# Editing a minibinder against a DUF1257 domain-containing protein

Target, a DUF1257 domain-containing protein from Anaerolineaceae: MSHFSRIQTELMEKEYLLLALKDLGIEYQEGELTIQGFAGTTMPVEIRIPLKFSFDIGFRKGNNGYELVADWYGVRGLNRYQFLKKLKQRYAYHVTRAKLEKQGFALVEEEVKETGQIRLLLRRMQ

Starting binder, 63 residues: EEEEIIEIVIPDDPDVDYTPKRIEKFVKRVLKLLDKAKKKKKGKKKKVEVELDVENAEEEEEE

The site consisted of a target strand running from G116 to Q126, a neighboring helical face from K85 to Q103, and loop residues including E10, M12 and F105. The binder's first strand paired with the target strand through backbone hydrogen bonds, while the following loop and helix lay along the helical face. Every structure and binding effect described here was computed, and none was measured.

Each variant was compared with the parent sequence, meaning the best design up to that point. Edits always refer to the binder.

## 1. E2D, D13Y and L31I

Together, E2D, D13Y and L31I were predicted to be strongly deleterious. In the parent, strand residue E2 had a backbone hydrogen bond to target Q126, loop residue D13 hydrogen-bonded to target Y81 and touched K85, and helix residue L31 only grazed target Q103 and R124. The variant could not be placed reliably on the target, so there were no new contacts to inspect and no single edit could be blamed. The starting design remained the parent.

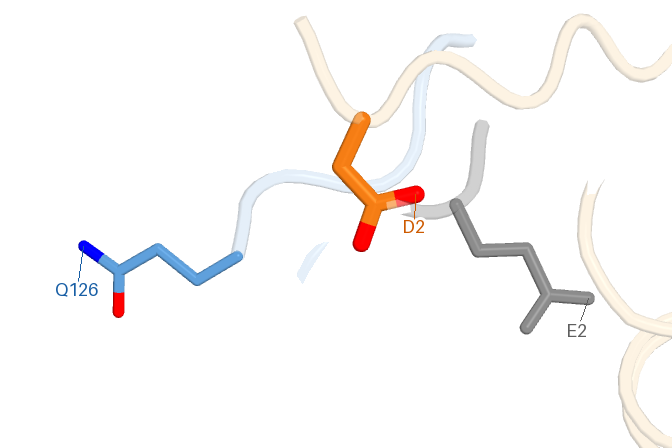
E2D beside target Q126, with the old side chain in gray, the new one in orange and target residues in blue. In every panel, a dashed line is a polar contact in that particular model; the text goes by what most predictions agree on, which may be fewer bonds.

## 2. F26L

F26L was disfavored by the calculation and was dropped. F26, in the binder's helix, had rested against target T96, which the smaller leucine hardly reached. However, binder I8 and V27 gained contacts with target L120 and L100, respectively, so the contacts alone did not settle why the variant fell behind.

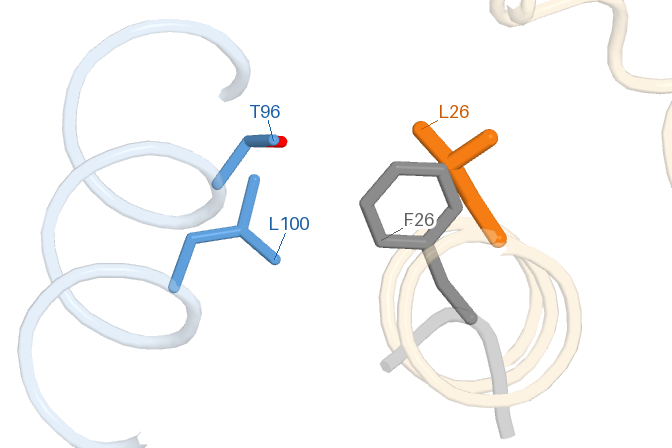
F26L with target T96 and L100.

## 3. D12W

Putting tryptophan in the binder's loop with D12W was predicted to be very harmful. The aspartate had formed a salt bridge with target K85 and sat against G116. No dependable model of the new complex emerged, but a large indole ring may have been hard to accommodate so close to the start of the target strand. The edit was discarded.

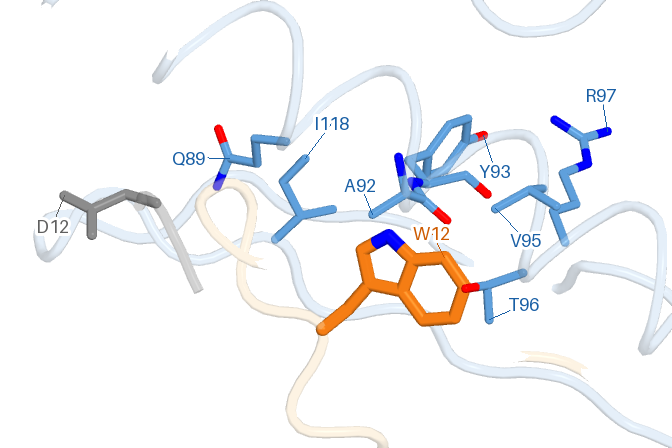
D12W overlaid on the parent's pose, with target residues including Q89, Y93 and I118.

## 4. I6A, V9N and P20D

With I6A, V9N and P20D, the modelled interaction got stronger. On the binder's strand, A6 gave up the isoleucine's contacts with target L100, F105 and L122 but kept the backbone hydrogen bond to L122. N9 stayed against target Q117 and added a hydrogen bond that valine's side chain could not make.

At the start of the binder's helix, proline had simply touched target M12. D20 kept that contact and hydrogen-bonded to both the M12 backbone and target Y91, although it also brought a negative charge near target E13. The new polar contacts plausibly outweighed the lost packing, but the edits came together, so none could take the credit. This variant became the parent sequence.

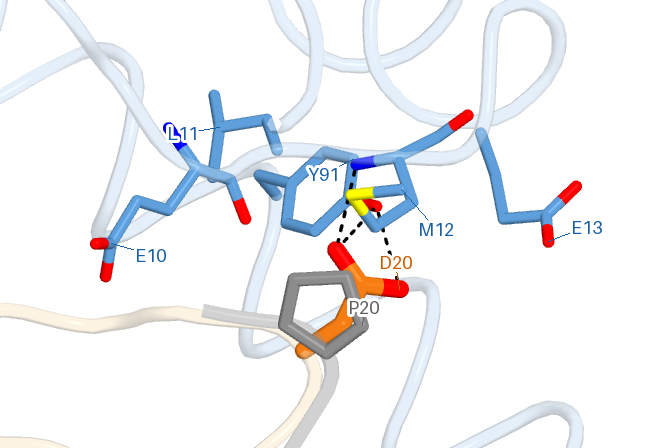
P20D, with the old binder overlaid on the new pose, near target E10, L11, M12, E13 and Y91.

## 5. L34Y

The modelled interaction got weaker with L34Y. Leucine at this helix position had touched target F105, and tyrosine kept that contact while also reaching R124. Meanwhile, binder A6 gained a contact with F105 and binder E1 lost one with target M125. The larger, more polar ring may have fitted less comfortably, though the contacts showed no clear cause. Leucine stayed.

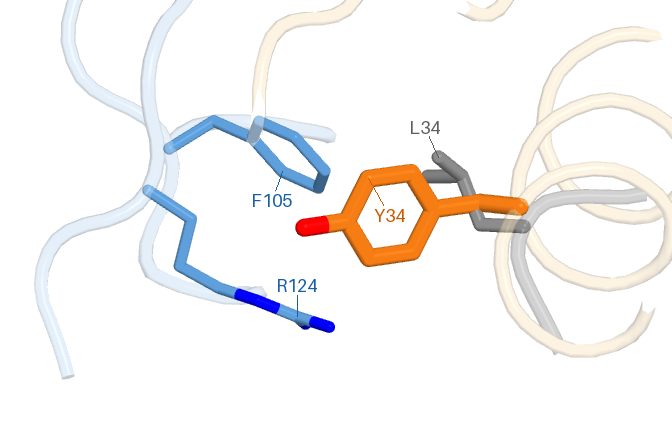
L34Y next to target F105 and R124.

## 6. V50L

V50L was predicted to be neutral and was not adopted. This position, in the binder's second strand, had no persistent target contact as either valine or leucine. Binder V27 lost its contact with target T96, with no apparent cost.

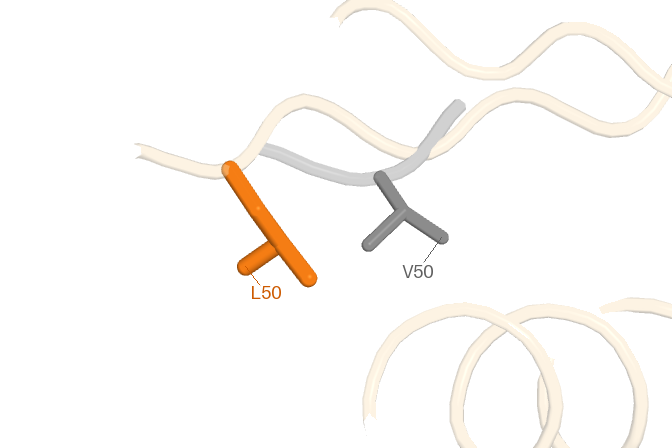
V50L, with the old binder overlaid on the new pose and no target residue near enough to be drawn.

## 7. F26M

The calculation found F26M harmless, though no improvement, so F26 remained. Methionine only brushed target T96, and binder I8 lost its contact with target L120. Leucine had also pulled away from T96, so that loss alone could not explain the different outcomes. The flexible methionine may have fitted better than branched leucine, but the two were also tested in different parents.

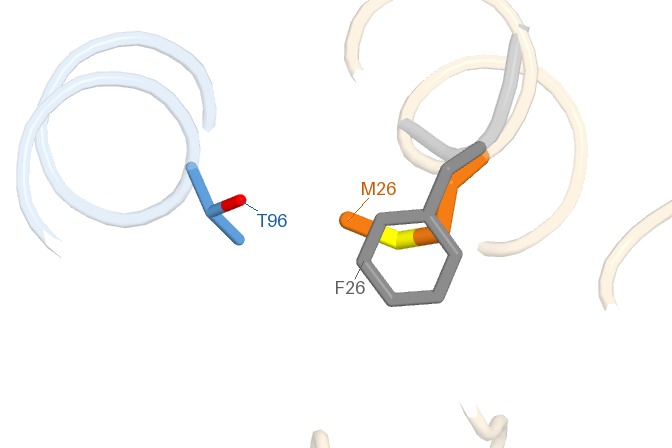
F26M beside target T96.

## 8. E4L

E4L left the modelled interaction about as strong as before. This strand residue lost its salt bridge to target R124, kept the backbone hydrogen bond to that residue, and gained a hydrophobic contact with target F105. One kind of side-chain contact seemed to substitute for the other while the strands stayed paired. The parent was unchanged.

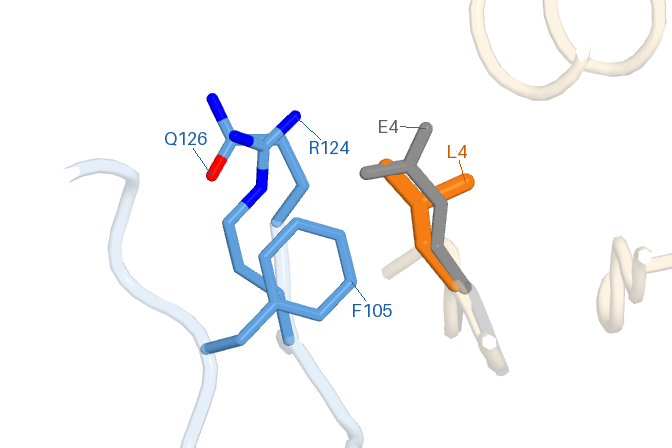
E4L among target F105, R124 and Q126.

## 9. I8K, D20W and V27E

The combination of I8K, D20W and V27E was heavily disfavored by the calculation and was rejected. In the parent, strand residue I8 had nestled against target L100 and L120, D20 had hydrogen-bonded to target M12 and Y91, and helix residue V27 had touched target T96 and K99.

The variant had no trustworthy bound arrangement. Putting charges at two hydrophobic interface positions could have been costly, as could replacing a small hydrogen-bond acceptor with tryptophan, but these effects could not be separated.

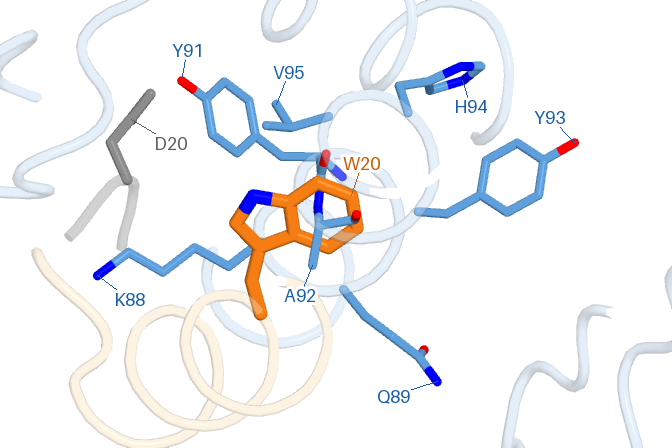
D20W overlaid on the parent's pose, with target residues including Y91, A92 and V95.

## 10. E3W

Despite its bulk, E3W was predicted to be harmless. The glutamate, near the beginning of the binder's strand, had touched target R123 and M125 and formed a salt bridge with R123. Tryptophan lay against R123, R124 and M125, and this broader contact may have offset the lost charge pair. With no net gain, it was not kept.

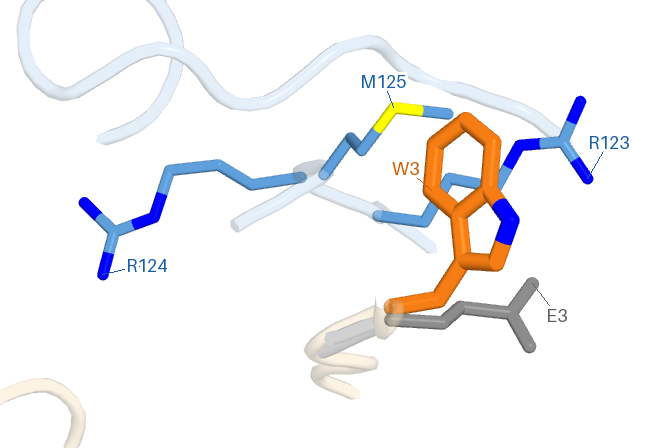
E3W alongside target R123, R124 and M125.

## 11. E1N, A6M and D20V

The modelled interaction got much weaker when E1N, A6M and D20V were combined. At the binder's N-terminus, N1 made only glancing contact with target M125 and Q126, where E1 had leaned on M125. M6 reached target L100 and F105 and kept its backbone bond to L122. V20 touched target V95 but lost the aspartate's hydrogen bonds to M12 and Y91.

Binder E2 also lost its backbone bond to target Q126, and binder E4 its salt bridge to R124. Removing the polar anchor at position 20 or crowding the strand at position 6 were both plausible causes, and this variant could not distinguish them. The parent was retained.

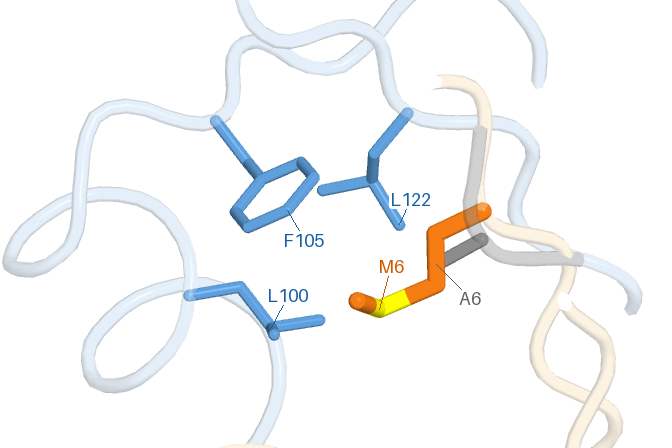
A6M with target L100, F105 and L122.

## 12. E1N

On its own, E1N was predicted to be neutral and was not carried forward. The terminal residue exchanged its contact with target M125 for a backbone hydrogen bond to Q126. That suggested the previous variant's large drop involved A6M, D20V or the combination of edits.

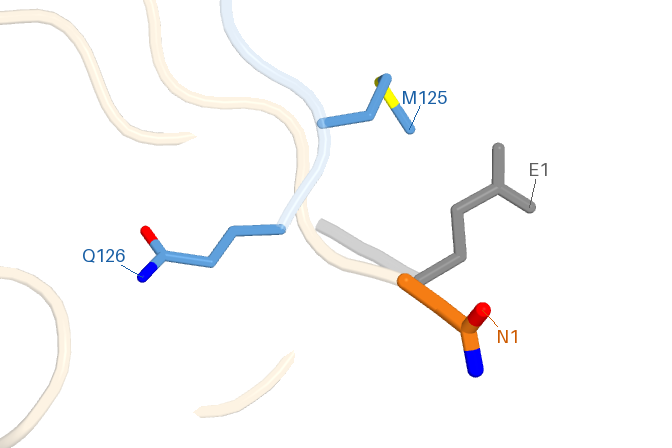
E1N near target M125 and Q126.

## 13. I10F

I10F was neither favored nor disfavored by the calculation. At the end of the binder's strand, phenylalanine preserved the isoleucine's contacts with target A92, Y93 and L120, along with its backbone bonds to Q89 and I118. The ring also pressed against T96 and I118. The pocket apparently had room for a larger hydrophobic group without rewarding it, and I10 stayed.

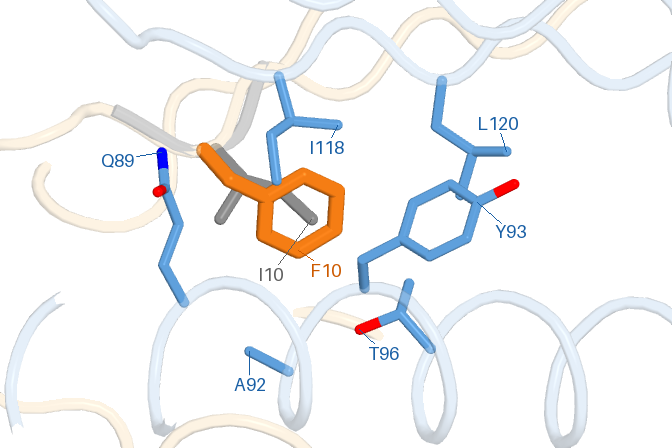
I10F surrounded by target Q89, A92, Y93, T96, I118 and L120.

## 14. D12S

D12S was predicted to be beneficial. In the parent, this loop aspartate had formed salt bridges with target K85 and K86 and touched Q89 and G116. Serine stayed against G116 and hydrogen-bonded to the backbone of target T115. Next door, binder D13 took up a salt bridge with K85, and binder D17 came into contact with target K88.

A small hydroxyl side chain seemed to suit this spot beside the target backbone, with the neighboring aspartate taking over the charge pairing. That reading also fitted the poor prediction for the bulky D12W. This variant became the new parent sequence.

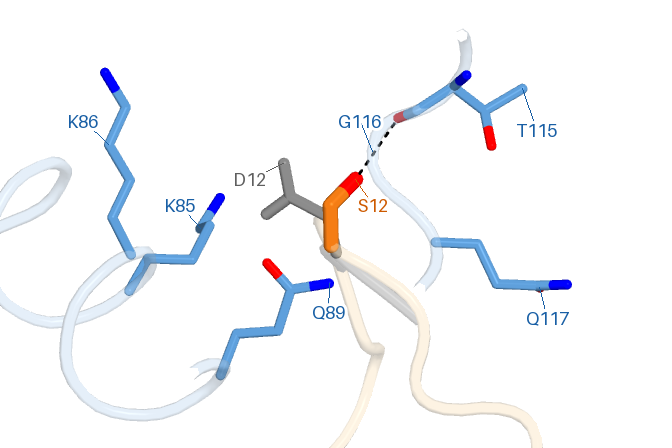
D12S with target residues including K85, K86, T115 and G116.

## 15. I8A

Trimming the binder's strand with I8A was predicted to be harmful. Alanine kept the backbone hydrogen bond to target L120 but lost the side-chain contacts with L100 and L120. The isoleucine had probably filled a hydrophobic space between the target's helix and strand that a methyl group could not, so I8 was retained.

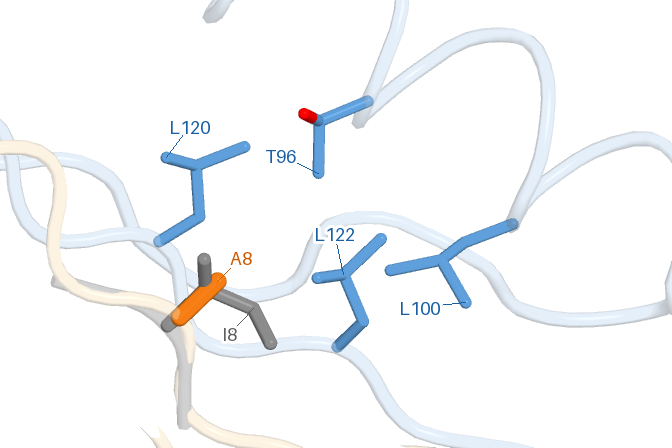
I8A facing target T96, L100, L120 and L122.

## 16. I5L

The modelled interaction was essentially unchanged by I5L. Both side chains at this strand position touched target L121, and leucine also reached R123. Nearby, binder E3 lost its salt bridge with R123 while binder E4 gained a hydrogen bond to target Q126. These small exchanges appeared to cancel out, and the parent kept I5.

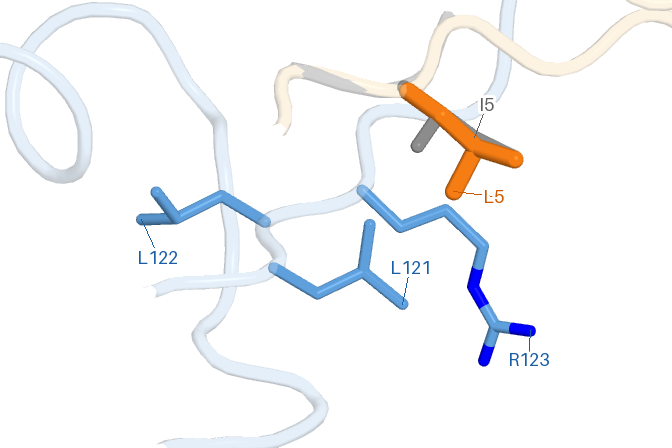
I5L beside target L121, L122 and R123.

## 17. E4N, I5L and Y18F

E4N, I5L and Y18F together were predicted to be severely deleterious. N4 kept the backbone bond to target R124 but lost the salt bridge, L5 shifted from target L121 to R123, and binder E7 also lost touch with L121. In the loop, F18 retained the tyrosine's contacts with target K88, Q89 and A92.

These modest changes did not explain so large a drop. I5L alone had been neutral, and E4L had shed the same salt bridge harmlessly in an earlier parent. Asparagine's low strand propensity or the missing tyrosine hydroxyl might have mattered, but neither was tested alone. The variant was discarded.

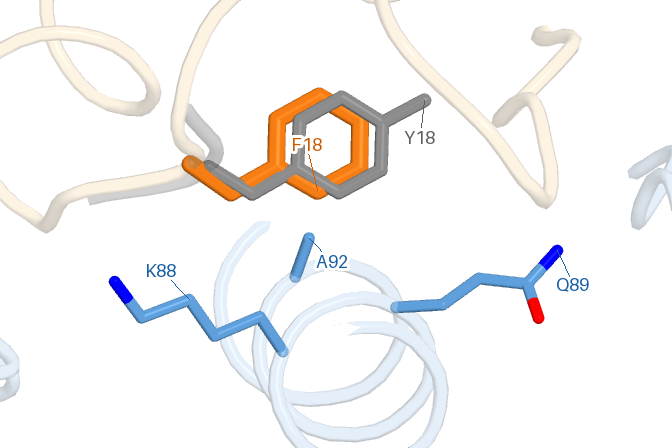
Y18F against target K88, Q89 and A92.

## The resulting design

The best design overall was variant 14, which carried I6A, V9N, P20D and D12S. It had a confidently modelled interface and was predicted to bind better than the starting design.

Final sequence: EEEEIAEINIPSDPDVDYTDKRIEKFVKRVLKLLDKAKKKKKGKKKKVEVELDVENAEEEEEE

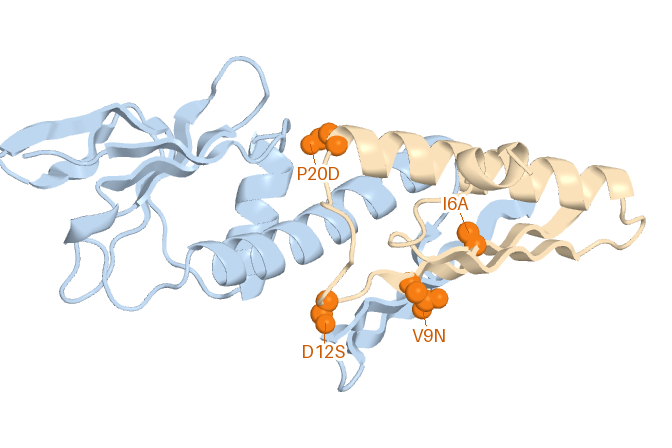
The whole final complex, with the target in pale blue, the binder in pale orange and side chains that differ from the start as orange spheres.

## What the predictions favored for this target

The predictions favored a binder strand paired with the target's I118 to Q126 edge through the backbones of binder positions 2, 4, 6, 8 and 10. Position 8 needed hydrophobic bulk against target L100 and L120, while position 10 accepted isoleucine or phenylalanine near target A92 and Y93. Binder positions 1, 3, 4 and 5 each tolerated a single substitution, even where it removed a salt bridge.

Around that core, the favored design used small polar side chains: binder S12 at the target's T115 backbone, N9 at Q117, and D20 at M12 and Y91. Support for N9 and D20, as for A6, came only as a group. Binder D13 and D17 paired with target K85 and K88. Along the binder's helix, phenylalanine or methionine suited position 26 near target T96, and leucine suited position 34 against target F105.

The calculations argued against alanine at position 8, tryptophan at 12, leucine at 26 and tyrosine at 34. Adding charges at positions 8 and 27 or replacing D20 with a hydrophobic residue also looked risky, although those edits were tried only in combinations.